Target, the sulfur carrier protein ThiS from Porphyromonas gingivalis: MQVTINNQPITCPEGMGLATLLEAERIQVDRTAIAVNGEVVPRASWADFRLSEDDEILIIQATYGG

Starting antibody Fv: VH: QVQLVQSGAEVKKPGASVKVSCKAFGYGPLDRSKHWVRQAPGQGLEWVGWILPAYGETRYAQKFQGRVTMTRDTSISTAYMELSRLRSDDTAVYYCARPRRDFSLALASWGQGTMVTVSS VL: DIQMTQSPSSVSASVGDRVTIACQASQYISKKLNWYQQRPGKAPQLLIYKASSLQSGVPSRFSGSGSGTDFTLTINSLQPEDFATYYCQQSSLSGQTFGGGTKLEIK

Predicted complex (target, then binder):
């Protein structure tokens, strides 16, 4: 299936978990929030969150100071 | 459930700007995303854009790029849409809406709408 | 850009009738289609999400079906409160597209 991370297309297995995809793509997740289809997925839910075809993943930097 | 209450009707001249507010009330997280959808008199629905208030992230429909700005004040659970360089075809009811919590982007909660009239 | 073609643009029907409204996407959208009802002077209200799932509080006489590009809203046994305009919607964060609407009028 195809999803996007910050508008970049990613091909992954169907039903792949959010946490698994982030790890496979080597995404640094420190001080970040993740939104899927415009809604925040709480960090506690990343391991259980299953992705669907054409899901739009946004990585939002939550920087200190700025 | 969440209730969305919008600011009152506005009458503007061409070239002016308008800022519409949308305040969220109710149980659960109030800083979830807000979508703006407009409807010209006798016409269909048109998506304007989206804001995620918790982080200030935005997306705008291409048609509105450069003329629309979406902001928020999370201390009062309020989202704003400002449309600049108004012209007569911007006359519409502007709705804010909030999607379902299932990540489907289906717009489950709607404000009452704000009529914006642009006349020369 | 995904275009949503909705038909018919209007329909006249009587209380108790069954009405079917069609919506076609210009490209494959799986089940990412929603249906809304709008009564005159009111905000839209969600009826159906994910093509066939009924929103909470919506009467069971409303049903949705379809996948891919062709979708249908069905209203069984029309009630007086069902005379309104209906919109389908394809949604993505990069752009949402509504159908042109179907006005359902009393005959």
């Amino acid at each position: 299936m195809q999803v996007t991370i910050n508008n970049q297309p990613i091909t992954c297995p169907e039903g792949m978990g959010l946490a698994t995809l982030l790890e496979a793509e080597r995404i640094q997740v420190d001080r970040t929030a993740i939104a899927v289809n415009g809604e925040v997925v709480p960090r506690a839910s990343w391991a259980d969150f299953r992705l669907s075809e054409d899901d739009e993943i946004l990585i939002i930097q939550a920087t200190y100071g700025g | 459930q969440v209730q969305l209450v919008q600011s009152g009707a506005e009458v503007k001249k061409p070239g002016a700007s308008v800022k519409v507010s949308c305040k969220a009330f109710g149980y659960g997280p109030l800083d979830r995303s807000k979508h703006w959808v407009r409807q010209a008199p006798g016409q269909g629905l048109e998506w304007v854009g989206w804001i995620l208030p918790a982080y200030g992230e935005t997306r705008y429909a291409q048609k509105f790029q450069g003329r629309v700005t979406m902001t928020r004040d999370t201390s009062i659970s309020t989202a704003y849409m400002e449309l600049s360089r108004l012209r007569s075809d911007d006359t519409a009811v502007y709705y804010c809406a909030r999607p379902r919590r299932d990540f489907s982007l289906a717009l489950a909660s709607w404000g009452q709408g704000t009529m914006v009239t642009v006349s020369s | 850009d995904i275009q949503m073609t909705q038909s018919p643009s209007s329909v006249s029907a009587s209380v108790g009738d069954r009405v079917t409204i069609a919506c076609q996407a210009s490209q494959y959208i799986s089940k990412k289609l929603n249906w809304y009802q709008q009564r005159p002077g009111k905000a839209p209200q969600l009826l159906i999400y994910k093509a066939s799932s009924l929103q909470s509080g919506v009467p069971s006489r409303f049903s949705g079906s379809g996948s891919g590009t062709d979708f249908t809203l069905t209203i069984n046994s029309l009630q007086p409160e069902d005379f309104a305009t209906y919109y389908c919607q394809q949604s993505s964060l990069s752009g949402q597209t509504f159908g042109g609407g179907t006005k359902l009028e009393i005959k």

Numbering is sequential along each chain. Binder residues are marked HC (heavy chain) or LC (light chain), and unmarked residues belong to ThiS. The site combines nonpolar strand residues (A33, V36, L58, I60), the loop from N37 to V41, nearby F49, and the acidic pair D54 and E56. The loop carries another acid, E39. All structures and changes in binding described here are predictions, not measurements.

## Design 1

The starting Fv receives HC R59→L and HC D102→N. The arginine grazes N7 and L58, and the aspartate has no stable contact. This design is predicted to bind much more tightly and becomes the current lead.

HC L59 makes no lasting contact, while HC N102 gains a backbone hydrogen bond to E39. HC D31 and HC S33 now pair with the backbones of V40 and G38, although E39 loses its bonds to HC R32 and HC S33. Removing a negative charge near E39 may help, but neither change is tested alone.

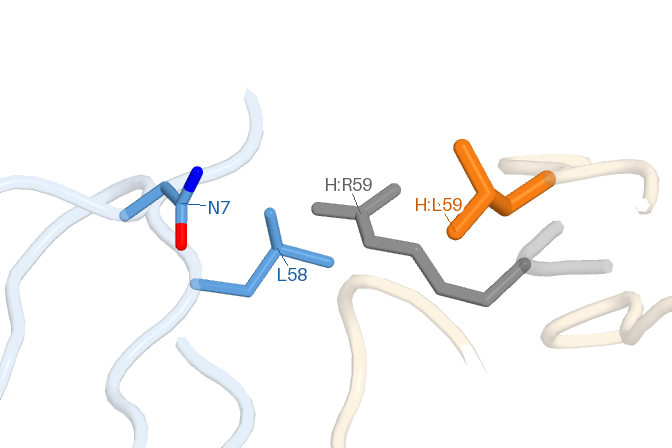
HC R59→L near N7 and L58, with the old side chain gray, the new one orange and target residues blue. These views use one predicted model apiece and draw its polar contacts as dashes; only those that persist from model to model count as bonds in the text.

## Design 2

HC K34→L alters a residue with no steady contact, and HC N102→D reverts the one bonded to E39. The pair is expected to hurt. HC L34 stays out of contact and HC D102 loses the hydrogen bond, consistent with repulsion between two carboxylates.

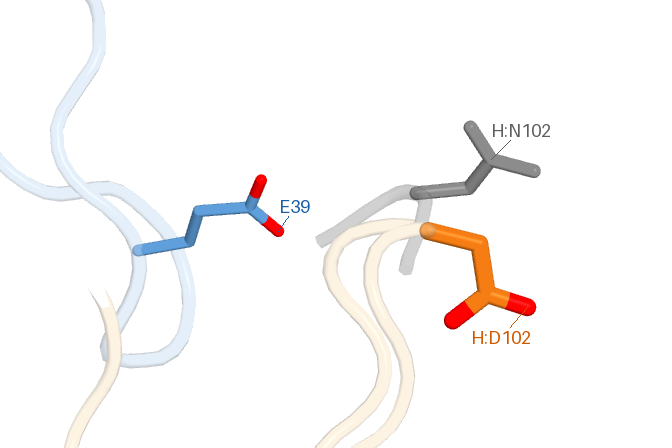
HC N102→D beside E39.

## Design 3

HC F103→I accompanies HC S104→L. The phenylalanine lies against V36, E39, V41 and F49, with backbone hydrogen bonds to N37 and E39, and the serine brushes N37. Much weaker binding is predicted.

HC I103 holds none of those contacts, HC L104 only skims N37 and D54, and HC D31 releases V40. A smaller, branched side chain probably cannot replace the ring's broad packing.

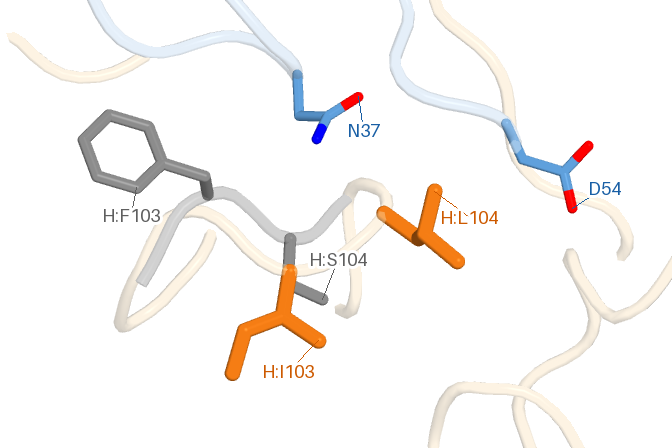
HC F103→I and HC S104→L near N37 and D54, with the old binder overlaid on the new pose.

## Design 4

The changes are HC D31→G and HC Y55→R. The aspartate touches V40 and pairs with its backbone, while the tyrosine covers A33, V40 and I60. Together they are predicted to be very harmful.

HC G31 keeps only the backbone bond, and HC R55 only the I60 contact. Lost packing around V40 is a likely cause, and arginine is a poor match for this nonpolar patch.

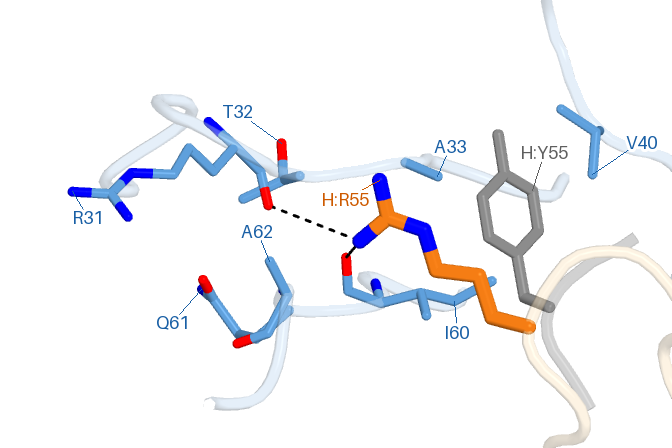
HC Y55→R among target residues including A33, V40 and I60.

## Design 5

HC R100→E replaces an arginine in marginal contact with E39, and LC S92→Q a serine hydrogen-bonded to E56. The design is predicted to bind far more weakly, and no reliable pose emerges. E39 may repel the glutamate, or glutamine may be too long for the serine's place.

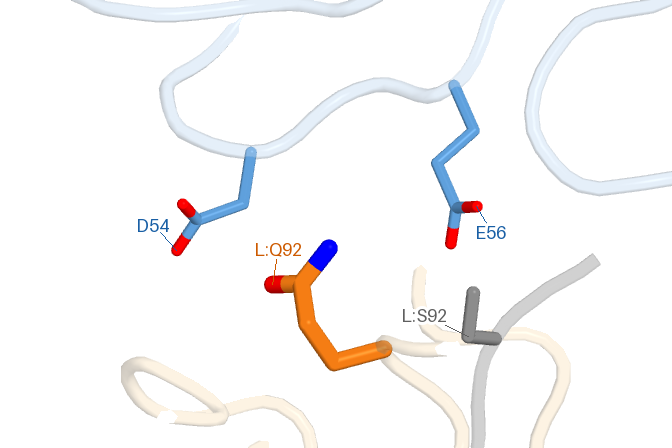
LC S92→Q near D54 and E56, overlaid on the earlier design's pose.

## Design 6

HC R101→Q is paired with LC K32→R. The arginine lightly touches E39, and the lysine rests on D54, bonds to its backbone and forms a salt bridge with E56. Predicted binding is weaker.

HC Q101 still grazes E39, while LC R32 keeps the lysine's contacts and adds a salt bridge to D54. That gain may be outweighed near E39, where a positive charge is lost and acidic HC D31 now sits close.

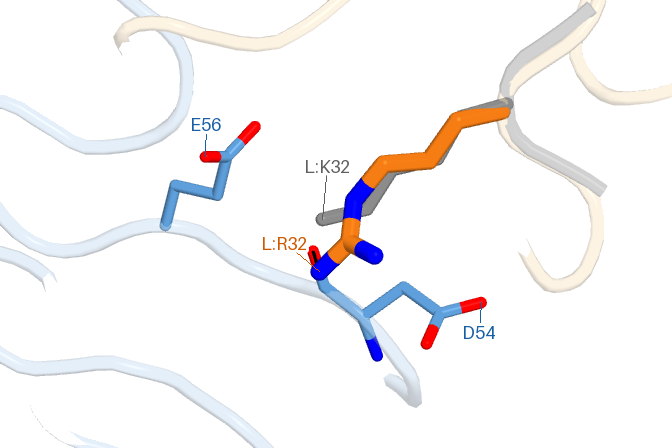
LC K32→R with D54 and E56.

## Design 7

HC S33→N and HC L52→Y change a serine that touches G38 and pairs with its backbone, and a leucine resting on V40. They are expected to hurt greatly. The complex cannot be modelled with confidence, so crowding against the target loop is only a possible explanation.

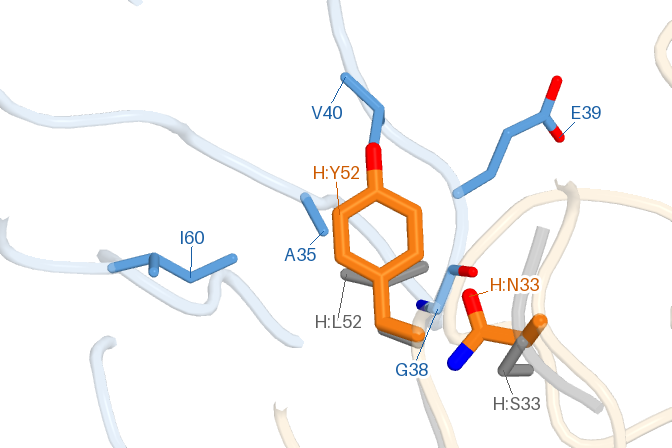
HC L52→Y and HC S33→N near G38 and V40, overlaid on the earlier design's pose.

## Design 8

HC F103→Y adds a hydroxyl to the ring set among V36, E39, V41 and F49, and HC S104→N enlarges the serine bordering N37. The prediction is much weaker binding, with no dependable pose. The hydroxyl may be costly in these largely nonpolar surroundings, though the asparagine could also be responsible.

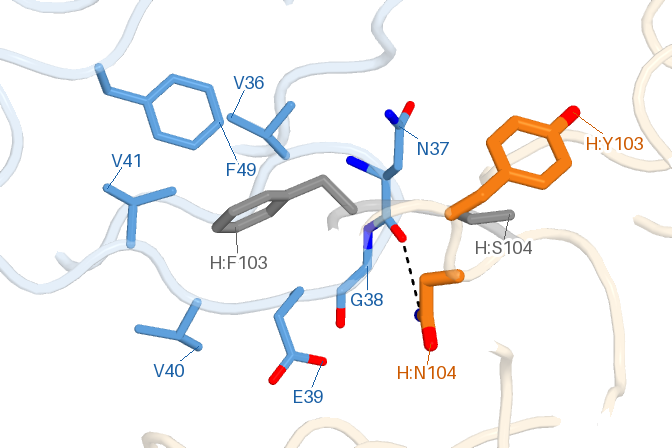
HC F103→Y and HC S104→N with V36 through V41 and F49.

## Design 9

HC D31→A and HC L52→F replace two residues that lie against V40. The combination is predicted to be very harmful.

HC A31 retains the backbone bond but loses its packing, and LC L93 leaves N37. HC F52 spreads over A35, G38, V40, L58 and I60. Wider contact is therefore no guarantee of improvement, and the contacts do not clearly explain so large a loss.

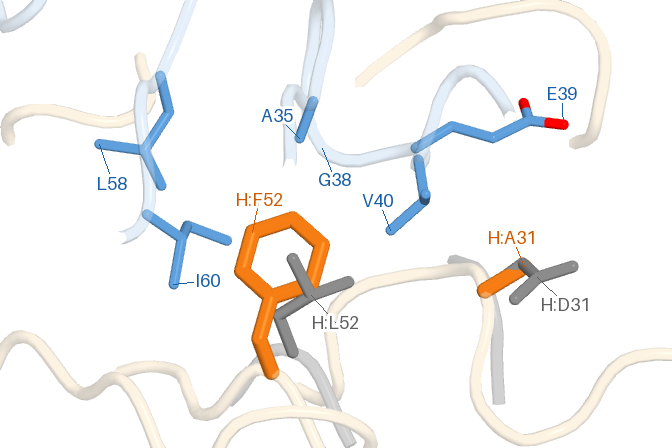
HC L52→F and HC D31→A near A35, G38, V40, L58 and I60.

## Design 10

HC S104→Y enlarges the serine at the edge of N37, while LC K32→S shortens the lysine engaging D54 and E56. This design is predicted to bind far more weakly. Its pose is uncertain, but serine cannot form the lysine's salt bridge, and tyrosine may not fit beside N37.

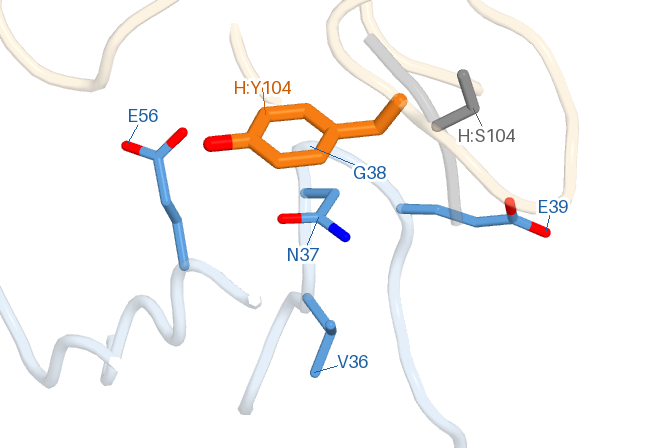
HC S104→Y near N37 and E56, overlaid on the earlier design's pose.

## Design 11

HC K34→I and LC Q55→E alter two residues without steady target contacts. They are expected to help, and the design becomes the current lead.

Neither new residue contacts ThiS steadily, yet HC R101 gains a salt bridge to E39 and LC L93 settles against G38. The effect is presumably indirect, perhaps through positioning of the binding loops, and cannot be assigned to either change.

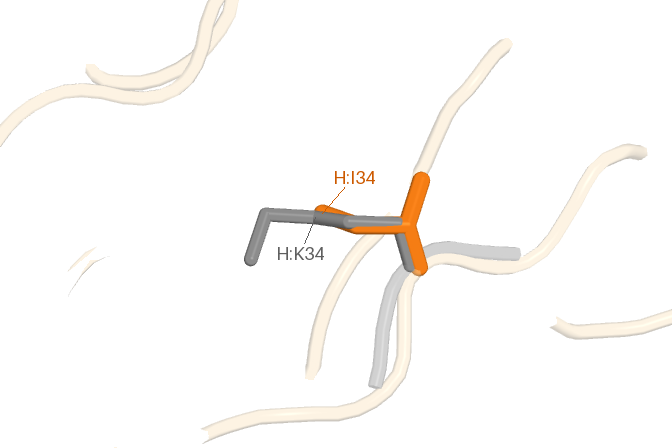
HC K34→I, with no target residue close enough to draw.

## Design 12

HC R32→K comes with LC L93→R. The arginine lies against E39, and the leucine touches N37, G38 and E56, with a backbone hydrogen bond to E56. Binding is predicted to be much weaker, and no trustworthy pose results. Even beside an acid, added positive charge may not make up for leucine's compact packing.

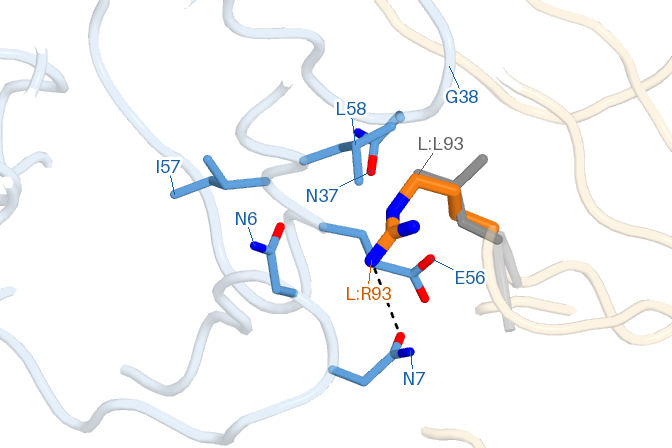
LC L93→R among target residues including N37, G38 and E56.

## Design 13

HC D31→Y puts a ring at the position bonded to V40, and HC N102→D places an acid at the one bonded to E39. The pair is expected to hurt considerably.

HC Y31 preserves the V40 contacts, but E39 loses its hydrogen bonds to HC positions 102 and 103 and its salt bridge to HC R101. As in design 2, repulsion by HC D102 is the likelier cause.

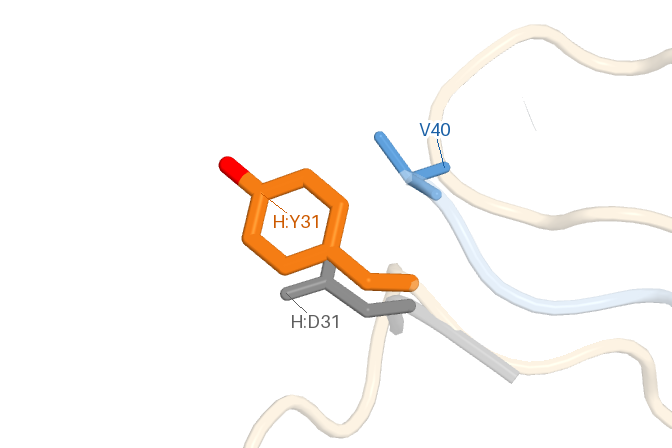
HC D31→Y beside V40.

## Design 14

HC R32→Y and HC S33→W introduce aromatics where arginine touches E39 and serine pairs with G38. Much weaker binding is predicted.

HC Y32 loses E39, and HC W33 reaches A35, G38 and L58 but lacks the backbone bond. HC D31 and HC Y55 both leave V40, suggesting that the added bulk pries the surfaces apart.

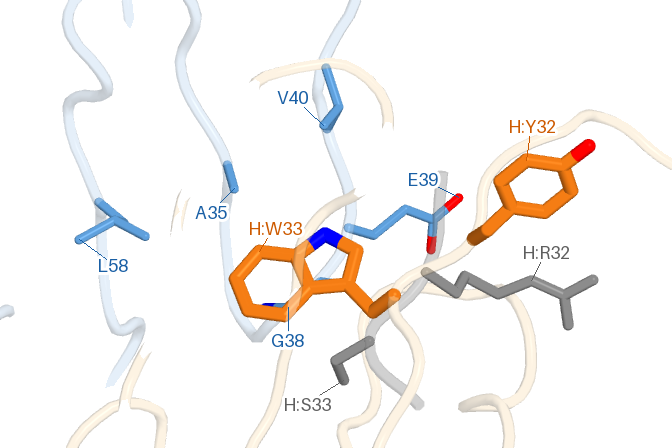
HC S33→W and HC R32→Y near A35, G38, E39, V40 and L58.

## Design 15

HC P99→A replaces a proline with no stable contact, and HC R101→N the arginine salt-bridged to E39. These changes are predicted to be very harmful.

HC N101 only brushes E39, and HC N102 loses its hydrogen bond there. HC R32 forms a substitute salt bridge, apparently without making up the loss. Removing proline may also loosen the loop.

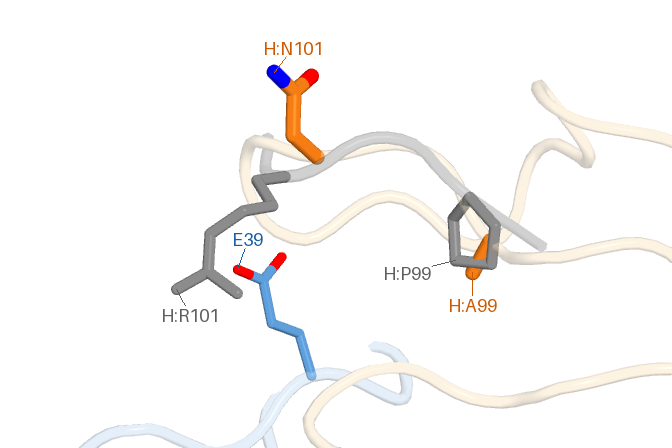
HC R101→N and HC P99→A with E39.

## Design 16

HC S33→T adds a methyl group to the residue paired with G38, and HC E57→V replaces a glutamate resting on I60. The design is predicted to bind more tightly and becomes the current lead.

Both positions keep their contacts, although LC L93 leaves G38. Valine plausibly suits nonpolar I60 better than a charged side chain does, and threonine is small enough to preserve the backbone pairing. Their separate contributions are unknown.

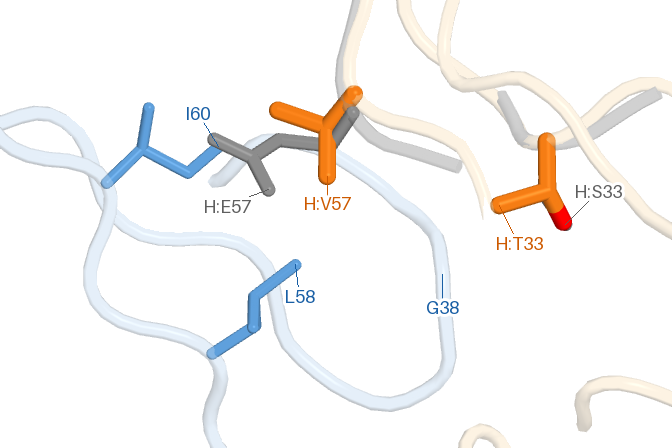
HC S33→T and HC E57→V with G38, L58 and I60.

## Design 17

HC W50→M and HC F103→I remove two rings, one grazing L58 and the other set against V36, E39, V41 and F49. This is expected to hurt.

HC M50 has no steady contact, and HC I103 keeps only the backbone bond to N37. HC N102 picks up contacts with N37, E39 and F49, which may explain why the penalty is milder than in design 3.

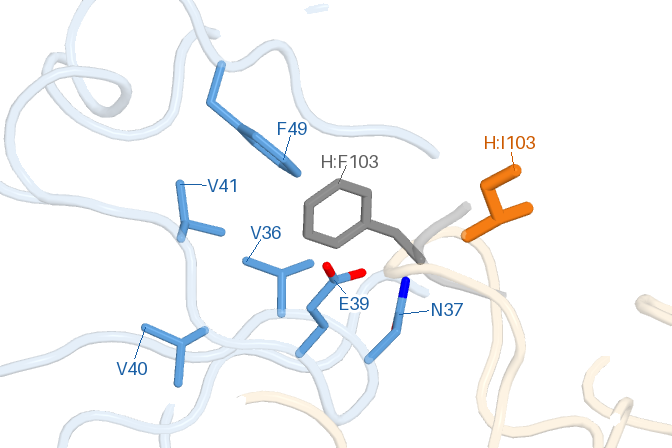
HC F103→I among V36, N37, E39, V41 and F49.

## Design 18

HC W50→I changes the tryptophan bordering L58, and LC S92→R the serine bonded to E56. The result is predicted to bind far more weakly.

HC I50 makes no lasting contact, and LC R92 scarcely reaches E56. LC S94 gains a backbone bond to E56, but LC K32 and LC L93 each lose some packing. Arginine may be too large here despite its complementary charge, and losing the tryptophan may also matter.

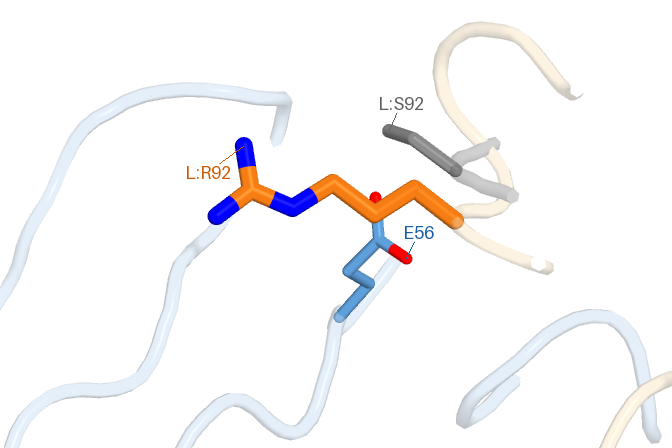
LC S92→R beside E56.

## The resulting binder

Design 16 is the best overall and is predicted to bind much more tightly than the starting Fv. It carries HC S33→T, HC K34→I, HC E57→V, HC R59→L, HC D102→N and LC Q55→E.

Final sequence: VH: QVQLVQSGAEVKKPGASVKVSCKAFGYGPLDRTIHWVRQAPGQGLEWVGWILPAYGVTLYAQKFQGRVTMTRDTSISTAYMELSRLRSDDTAVYYCARPRRNFSLALASWGQGTMVTVSS VL: DIQMTQSPSSVSASVGDRVTIACQASQYISKKLNWYQQRPGKAPQLLIYKASSLESGVPSRFSGSGSGTDFTLTINSLQPEDFATYYCQQSSLSGQTFGGGTKLEIK

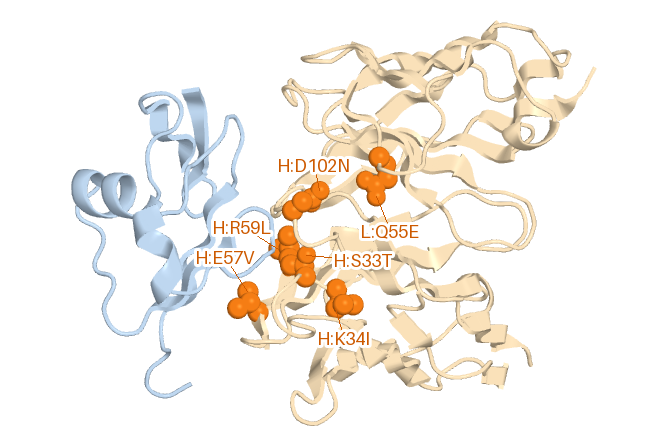
The final complex, with ThiS pale blue, the binder pale orange and side chains that differ from the start as orange spheres.

## What the predictions favor

Because changes come in pairs, preferences at single positions are inferences. The predictions favor a binder that follows the target loop closely, pairing backbones through HC D31 and a small serine or threonine at HC position 33. Around E39 they favor positive HC R32 and HC R101 with neutral HC N102.

The nonpolar surfaces are best served by HC F103 against V36, V41 and F49, by HC L52 and HC Y55 over V40, and by HC V57 on I60. At D54 and E56, the preferred arrangement combines positive LC K32, small polar LC S92 and nonpolar LC L93.

The predictions argue against an acid at HC position 100 or 102, replacement of HC Y55 or HC F103, and much added bulk at HC positions 33, 52 and 104 or LC position 92.